# One Helix Against a Histidine-Bearing Tail: A Minibinder on a NUDIX Domain

A histidine near the C-terminal end of the target is the most distinctive residue of this site. Its ring can be neutral or positively charged near physiological pH, so it can answer both polar and acidic partners. It belongs to a NUDIX domain-containing protein from Dactylosporangium, a member of a family whose enzymes typically cleave nucleoside diphosphate compounds. The binder was a 66-residue minibinder made of three helices.

Target sequence: MDTRFSEDFELEGEPEREFHPGIANRMAHKTVAAGAVIRDPDDRILFVVPNYKPYLDLPGGIVETGEPPSEACRREVLEEVGLDLSIRRLLVVDWTPGRGPWSDQVQFVFDGGVIPAGTALRPQASELTGVRWSSPADAHLRASLRRRLSLALIALETGAVFHAEFGHLLTTP

Starting binder sequence: SQVDEMNPAAAWIVRDTSSLTVLEAALEVIEDLAERVEDPEQKRIARQLRRELREAIEEQKRRLAS

Modelled complex:
Amino acid sequence: MDTRFSEDFELEGEPEREFHPGIANRMAHKTVAAGAVIRDPDDRILFVVPNYKPYLDLPGGIVETGEPPSEACRREVLEEVGLDLSIRRLLVVDWTPGRGPWSDQVQFVFDGGVIPAGTALRPQASELTGVRWSSPADAHLRASLRRRLSLALIALETGAVFHAEFGHLLTTP
Amino acid sequence: SQVDEMNPAAAWIVRDTSSLTVLEAALEVIEDLAERVEDPEQKRIARQLRRELREAIEEQKRRLAS
């Protein structure tokens, strides 16, 4: 039992029993990821530069077992760039389809706030070539990330939160 | 849906920003919607917003170029 929520669990009563023995282990799972939009005072976006592919990413990573997405975002930003930020509000929840060896994912994008120009950063050398401040237009991004980031930027401007699938807003026939 | 709740006044507010970053983000989303939305009225609105955003971006680029 997660002790952070002991009083909440007391109010919940007894856990629900499996309606089929072993069903909890057979239910489908998705990978969950969390990333942050971090800006400077000139509205540039902080990207990480992976050493194994030609695309930039937002700082972030996979959410671990027992870990809320906001905590994963904070942990991954600290690990990847050396910043311990207060993760602010949610901007986008985006489902992405599975591809190759990778399962489908649910990706959370949070507001990481604005940090001062010249803030010292410590890129994680094992996985990153470095970090880069860039406008989205100048950044080499996968198409789905570009769509997701575009929604996040609108969310920042408007106060909205977007749900997307592969970076696309839902449409109705 | 998010498309059904799209407000032309809200899109106007985004279009009025001086930030090319925000304007280009809005254009990316509106171009995608204009291609994907099936409802004729929503498609017309998305195409109108696309035109207005393209114009706003070009005007802002001219201003920045002096």

That histidine is H168. Beside it in the target's tail lie L169, L170 and T171, and close by runs a helix carrying R146, R147, S150, L151, L153, I154 and E157. The site is therefore mixed: greasy patches, two arginines and an acid.

The starting binder met it mostly with its second helix. Binder V22 lay against target E157, A25 against S150 and L153, V29 against S150, L151 and I154, and L33 against L169. Binder D32 hydrogen-bonded to H168, which R36 also touched. No binding was measured here; each mutant was judged from a computed model of the complex and from how favorable its interface looked.

## 1. E24K and V37F

The first mutant carried two mutations. E24, on helix 2 of the binder, only brushed target A137, and V37, in the loop after that helix, only brushed T171. The target was bound by a mutant predicted to associate about as readily as the parent, so the parent was kept. K24 made no lasting contact, while F37 settled against T171. A likely reason for the small net effect is that both positions lay at the margin of the interface.

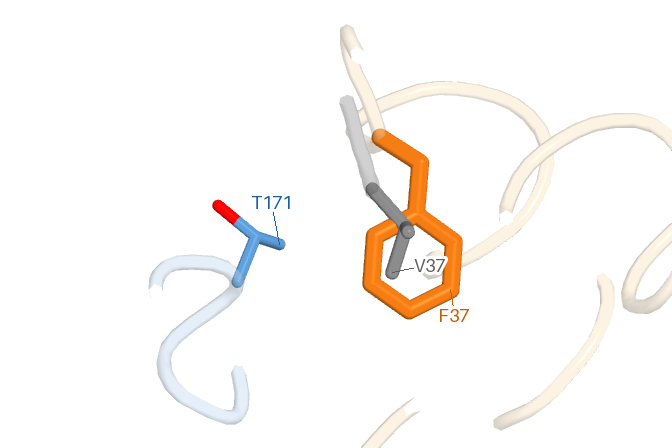
Close-up of V37F beside target T171, with the old side chain in gray, the new one in orange and the target residue in blue. Here and below, any dashes link polar atoms that lie close in one sampled model; the description keeps to bonds found in a majority of the models.

## 2. D32Q

D32 sat on helix 2, where it hydrogen-bonded to target H168 and packed against it. D32Q was a single mutation that kept a polar side chain but removed the negative charge. Predicted affinity for the target worsened, and the parent stayed in place. Q32 still touched H168 and also reached R147, but the hydrogen bond was gone. Elsewhere, binder Q2 gained L170 and M6 gained I154 and F162, while E28 lost R146. The probable cause is charge: an acid suits a histidine next to an arginine better than a neutral amide does.

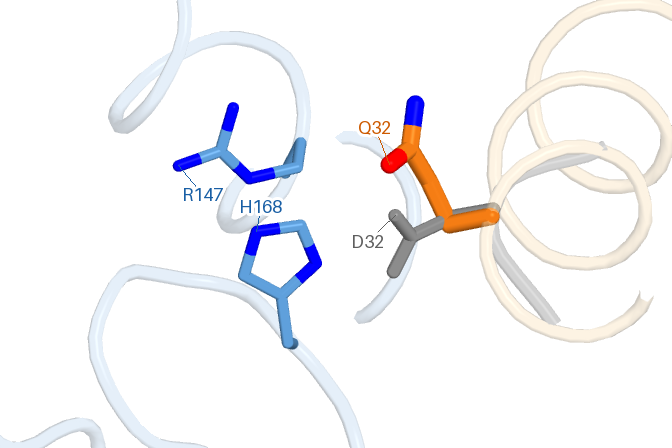
Close-up of D32Q with target residues R147 and H168.

## 3. S1N and A25L

S1, at the binder's N-terminus, had no lasting contact with the target. A25, in the middle of helix 2, packed on target S150 and L153. This mutant changed both. Evaluated for its effect on binding, it drew a strongly unfavorable predicted call, and the parent was retained. The model no longer gave a dependable placement of the binder, so no new contacts could be read. Leucine is much larger than alanine, and crowding against the target helix is a plausible reason, though the two mutations were not separated.

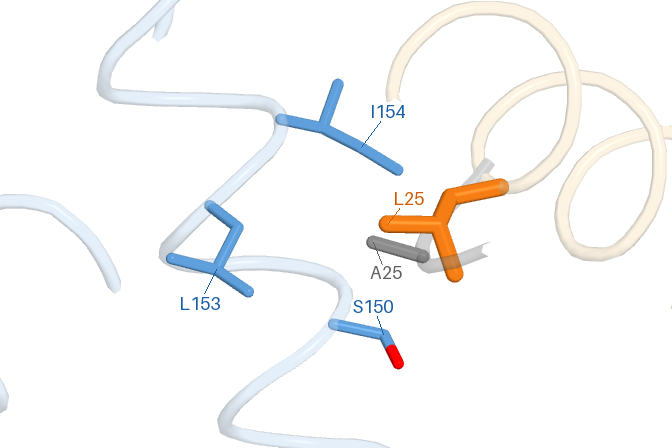
Close-up of A25L with target residues S150, L153 and I154.

## 4. A25S

Here A25 was changed alone, from alanine to serine, at the same contact with target S150 and L153. The mutant was predicted to associate with the target far less readily than the parent, which was kept. Again the binder could not be placed with confidence. Serine is only slightly larger than alanine, but it brings a polar hydroxyl to a spot beside L153. The likely inference is that this position had little tolerance for added bulk or polarity.

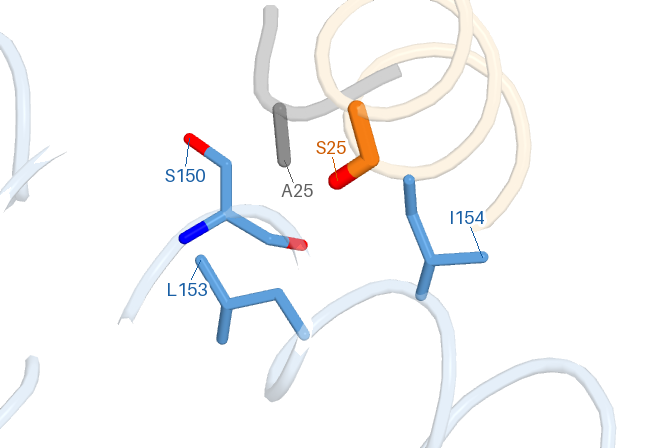
Close-up of A25S, laid onto the parent's pose, with target residues S150, L153 and I154.

## 5. D4H and V37T

D4, on helix 1, had no lasting contact with the target, and V37 grazed T171. This mutant replaced the first with histidine and the second with threonine. Predicted affinity worsened by a large margin, and the parent was carried on. The modelled complex lost its reliable arrangement, leaving no contacts to compare. The parent's contacts do not explain so large a drop, since neither residue held the target firmly, and the pair does not show which mutation mattered.

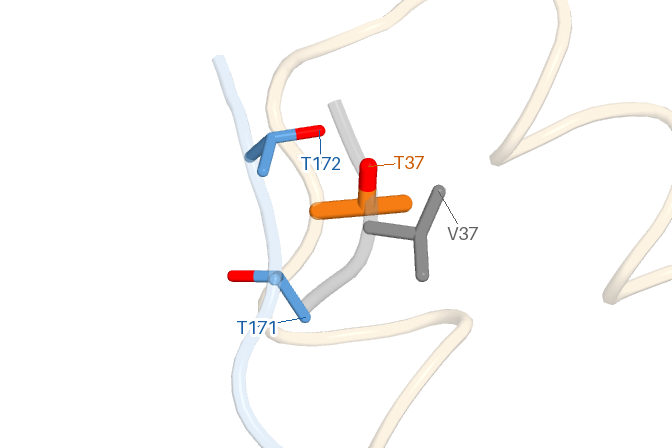
Close-up of V37T, laid onto the parent's pose, with target residues T171 and T172.

## 6. S1A, A25N, D32N and E38K

Four mutations came together. S1 and E38, near the two ends of the contacting region, had no lasting contact with the target. A25 packed on S150 and L153, and D32 held H168 by a hydrogen bond. The predicted call on binding was heavily unfavorable, so the parent remained. No trustworthy pose emerged. A plausible reason is that two working contacts were disturbed at once, with a bulkier polar group at 25 and a lost negative charge at 32, but their shares cannot be divided.

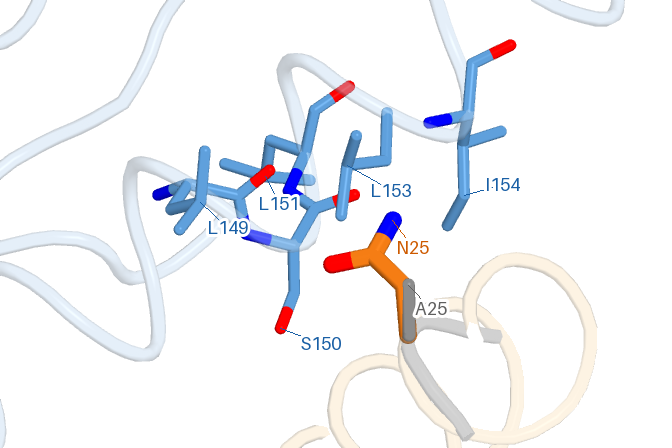
Close-up of A25N, laid onto the parent's pose, with target residues L149, S150, L151, L153 and I154.

## 7. D4L, A26H, L33I and V37M

Of these four positions, only L33 had a firm contact, against target L169. A26 lightly touched I154, V37 lightly touched T171, and D4 had no lasting contact. The mutant was predicted to associate far less readily than the parent, which was not replaced. The model could not settle where the binder sat. Histidine is much larger and more polar than the alanine it replaced near I154, which may have contributed, but nothing here isolates it from the other three.

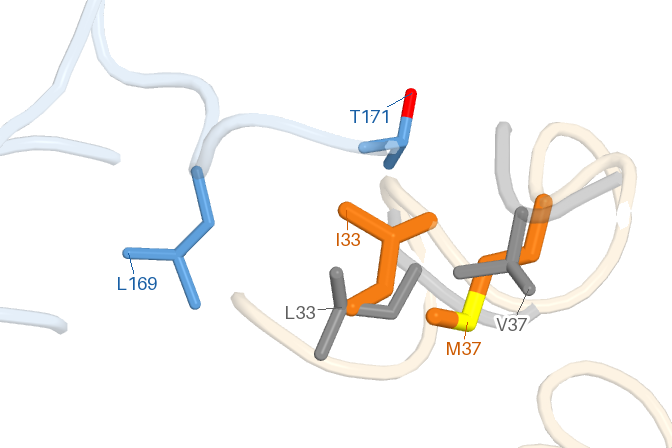
Close-up of L33I and V37M, laid onto the parent's pose, with target residues L169 and T171.

## 8. A25I and L33W

Both mutations enlarged side chains on the contacting face of helix 2: A25, which packed on target S150 and L153, and L33, which packed on L169. Predicted affinity for the target worsened greatly, and the parent was kept. The binding arrangement became too uncertain to read. Excess volume is the likeliest common thread, since isoleucine and tryptophan both need more room than the residues they replaced. How much each contributed remains open.

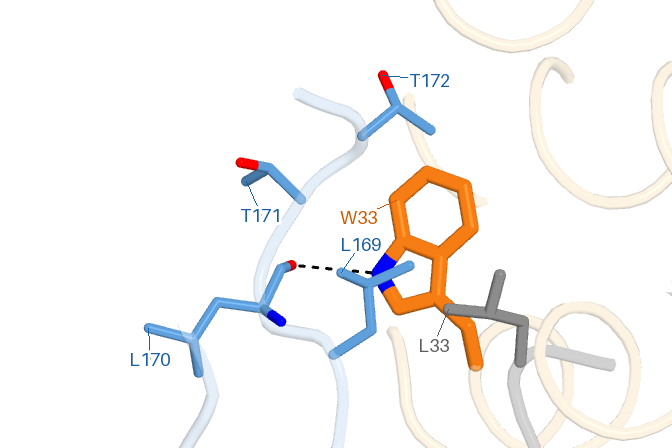
Close-up of L33W with target residues L169, L170, T171 and T172.

## 9. V22A and L33F

V22 packed on target E157 and L33 on L169, toward opposite ends of helix 2. One mutation shortened a side chain, and the other swapped a branched aliphatic group for an aromatic ring. The predicted effect on binding was judged markedly unfavorable, and the parent stood. No firm placement survived in the model. Alanine offers less surface than valine against E157, and phenylalanine is bulkier than leucine at L169; either change could have unsettled the fit.

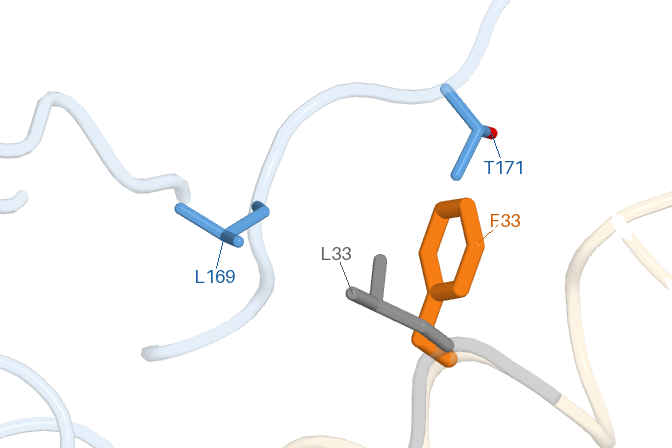
Close-up of L33F, laid onto the parent's pose, with target residues L169 and T171.

## 10. A25V

A25 was again changed alone, this time to valine, a nonpolar residue. The alanine it replaced packed on target S150 and L153. The mutant was predicted to associate with the target far less readily than the parent, so the parent went forward unchanged. As with serine, the model gave no dependable pose. Because valine is nonpolar, polarity alone cannot account for the losses at this position. Size fits better: every replacement tried there so far was larger than alanine.

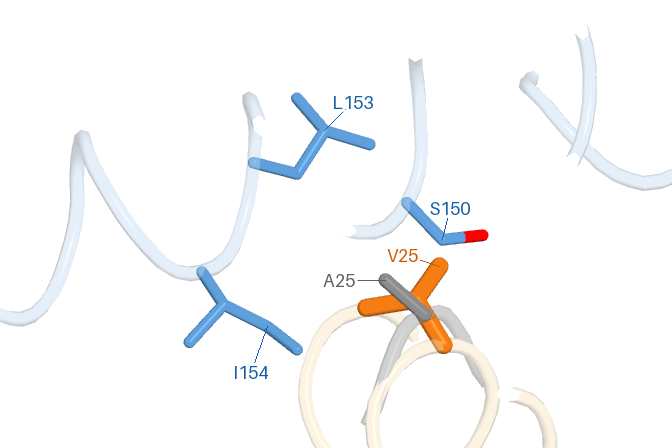
Close-up of A25V with target residues S150, L153 and I154.

## 11. E24D and E28Y

E24 brushed target A137, and E28, one turn further along helix 2, packed on R146 and S150. This mutant shortened the first acid and replaced the second with an aromatic residue. Predicted affinity improved, and the mutant became the new parent. D24 now formed a salt bridge with R146, while Y28 lay against R146 and R147. The whole pose shifted, and V37 gained T171. An acid and an aromatic ring are both natural partners for arginine, which may explain the gain, though the two mutations cannot be credited separately.

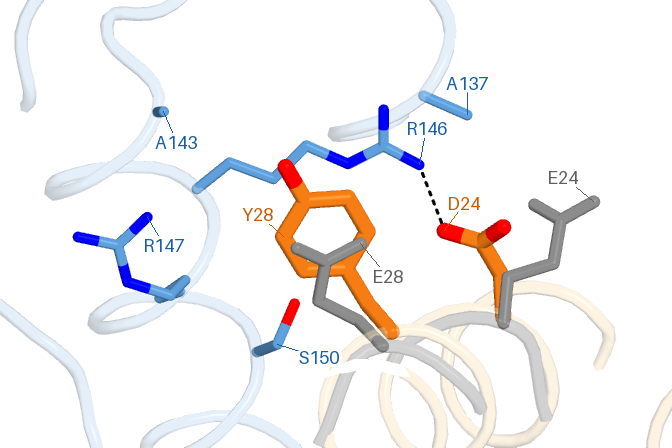
Close-up of E28Y and E24D with target residues A137, A143, R146, R147 and S150.

## 12. Q2A, A25R, D32A and R36V

Starting from the new parent, four mutations were combined. Q2, on helix 1, grazed target T172; A25 packed on S150 and L153; D32 hydrogen-bonded to H168; and R36 packed on H168. Evaluated for binding, the mutant received a severely unfavorable predicted call, and the parent was kept. Its pose could not be trusted. Arginine is the largest residue tried at 25 and brings positive charge to a target helix that already carries R146 and R147, a plausible problem, but the loss of D32's charge is another.

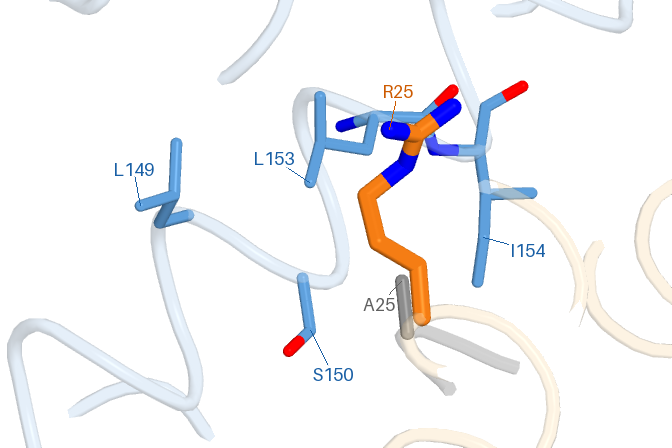
Close-up of A25R, laid onto the parent's pose, with target residues L149, S150, L153 and I154.

## 13. V29T

V29 faced the target from the middle of helix 2, packing on S150, L151 and I154. A single mutation made it threonine. The mutant was predicted to bind the target about as readily as the parent, which was retained. T29 kept its contact with I154 but no longer packed on S150 or L151. Threonine is close to valine in size and shape, which probably explains why the exchange was tolerated despite the added hydroxyl.

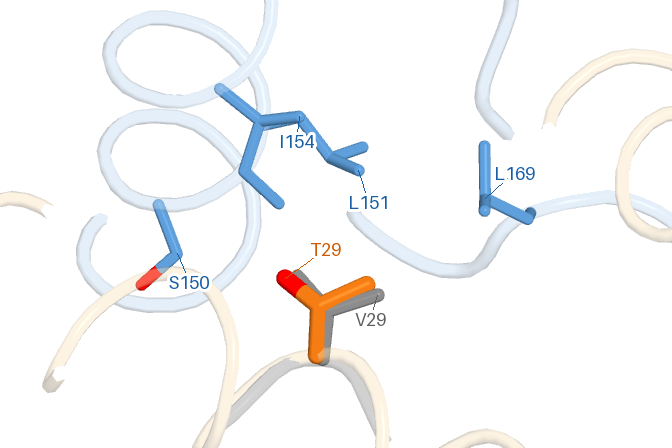
Close-up of V29T with target residues S150, L151, I154 and L169.

## 14. Y28E and R36L

This mutant returned position 28 to glutamate, removing the tyrosine that lay on target R146 and R147, and changed R36, which packed on H168, to leucine. Predicted affinity for the target worsened, and the parent was kept. E28 touched R146 and S150, and L36 touched H168 and T171. Binder N7 gained a hydrogen bond to the backbone of L170 and W12 gained F162, while V37 lost T171. Losing the aromatic surface over the arginines is a likely factor, but R36L came with it.

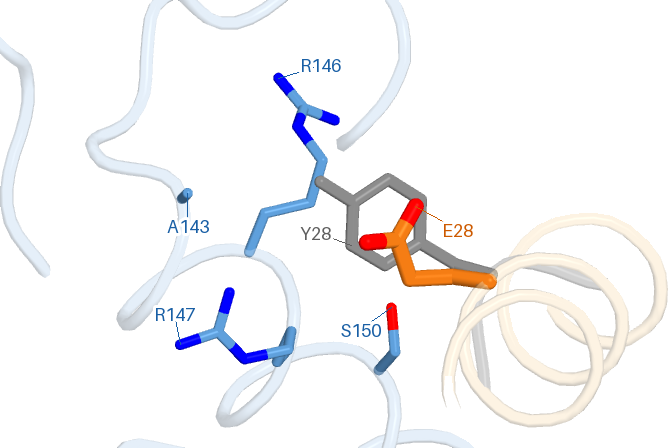
Close-up of Y28E with target residues A143, R146, R147 and S150.

## 15. W12K

W12, on helix 1, made no lasting contact with the target in the parent. One mutation replaced this large aromatic residue with a charged lysine. The predicted call on binding was strongly favorable, and the mutant became the parent. K12 did not touch the target either. The new contacts came from Q2, which hydrogen-bonded to the backbone of H163 and packed on H163 and L169. The effect of position 12 therefore appears indirect, and the contacts do not show how it arose.

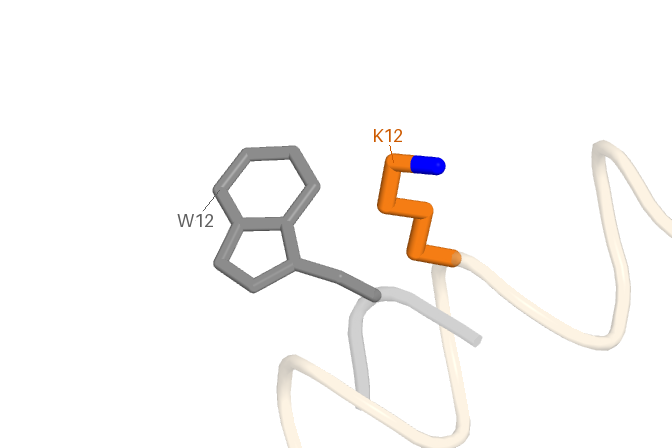
Close-up of W12K, where no target residue is close enough to be drawn.

## 16. N7F, A9K, I45T and R51A

Two of these mutations were on helix 1 and two on helix 3. Only A9 had touched the target, lightly, at T158; N7, I45 and R51 had no lasting contact. The mutant was predicted to associate more readily than the parent and replaced it. K9 now packed on T158 and A160, while F7, T45 and A51 still made no lasting contact. Elsewhere, I13 packed on E157 and T17 hydrogen-bonded to it. Lysine's longer chain plausibly explains the wider contact at 9, but the overall gain belongs to the group.

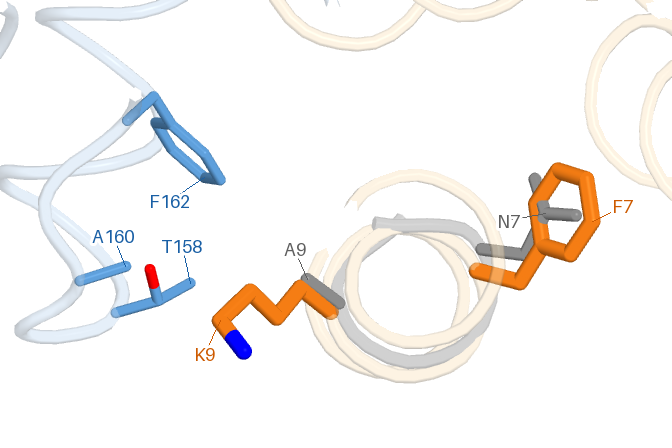
Close-up of A9K and N7F with target residues T158, A160 and F162.

## The resulting design

The last mutant was the overall best. It differed from the starting binder by N7F, A9K, W12K, E24D, E28Y, I45T and R51A, and its predicted binding was far better than the start's.

Best binder sequence: SQVDEMFPKAAKIVRDTSSLTVLDAALYVIEDLAERVEDPEQKRTARQLRAELREAIEEQKRRLAS

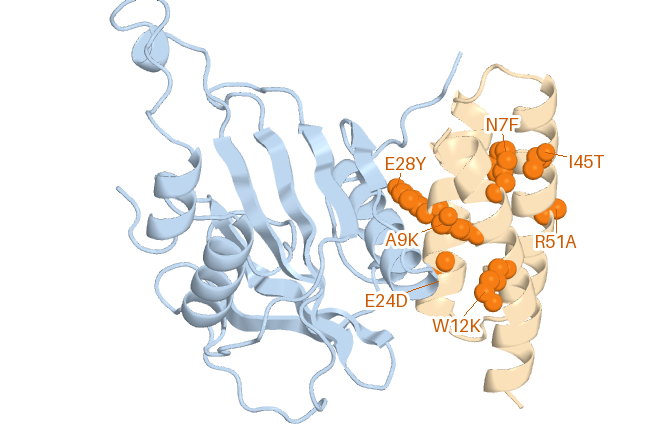
The whole complex, with the target in pale blue, the binder in pale orange and the side chains that differ from the start shown as orange spheres.

## What this target wants from a binder

The predictions favored a binder whose second helix carries most of the interface and whose first helix adds a second line of contact. On helix 2, position 25 wants a small side chain. Serine and valine each failed to hold a confident pose when tested alone, and the larger replacements fared no better in combination. Alanine is the safe choice, and added bulk is the thing to avoid.

Position 32 wants an acid facing H168. Glutamine alone was predicted to weaken binding, and mutants with asparagine or alanine there also fell, though among other changes. Near R146 and R147, the predictions favored aspartate at 24 and tyrosine at 28. They arrived together, and the return to glutamate at 28 was paired with R36L, so their separate value is unsettled.

Position 29 accepts valine or threonine against I154. Leucine at 33 matches L169; isoleucine, tryptophan and phenylalanine all appeared in mutants that lost their pose, but never alone. Valine at 22 and arginine at 36 are likewise best kept, with the same doubt. At 37, a nonpolar residue can meet T171: phenylalanine was tolerated, while threonine and methionine remain unresolved.

On helix 1, lysine was clearly favored over tryptophan at 12, although neither touched the target. Glutamine at 2 can reach the backbone of H163, methionine at 6 can cover I154, F162 and L169, and a long lysine at 9 can lie along T158 and A160. Just beyond, T17 can hydrogen-bond to E157. These contacts describe the best model; apart from W12K, no mutation on this helix was tested alone.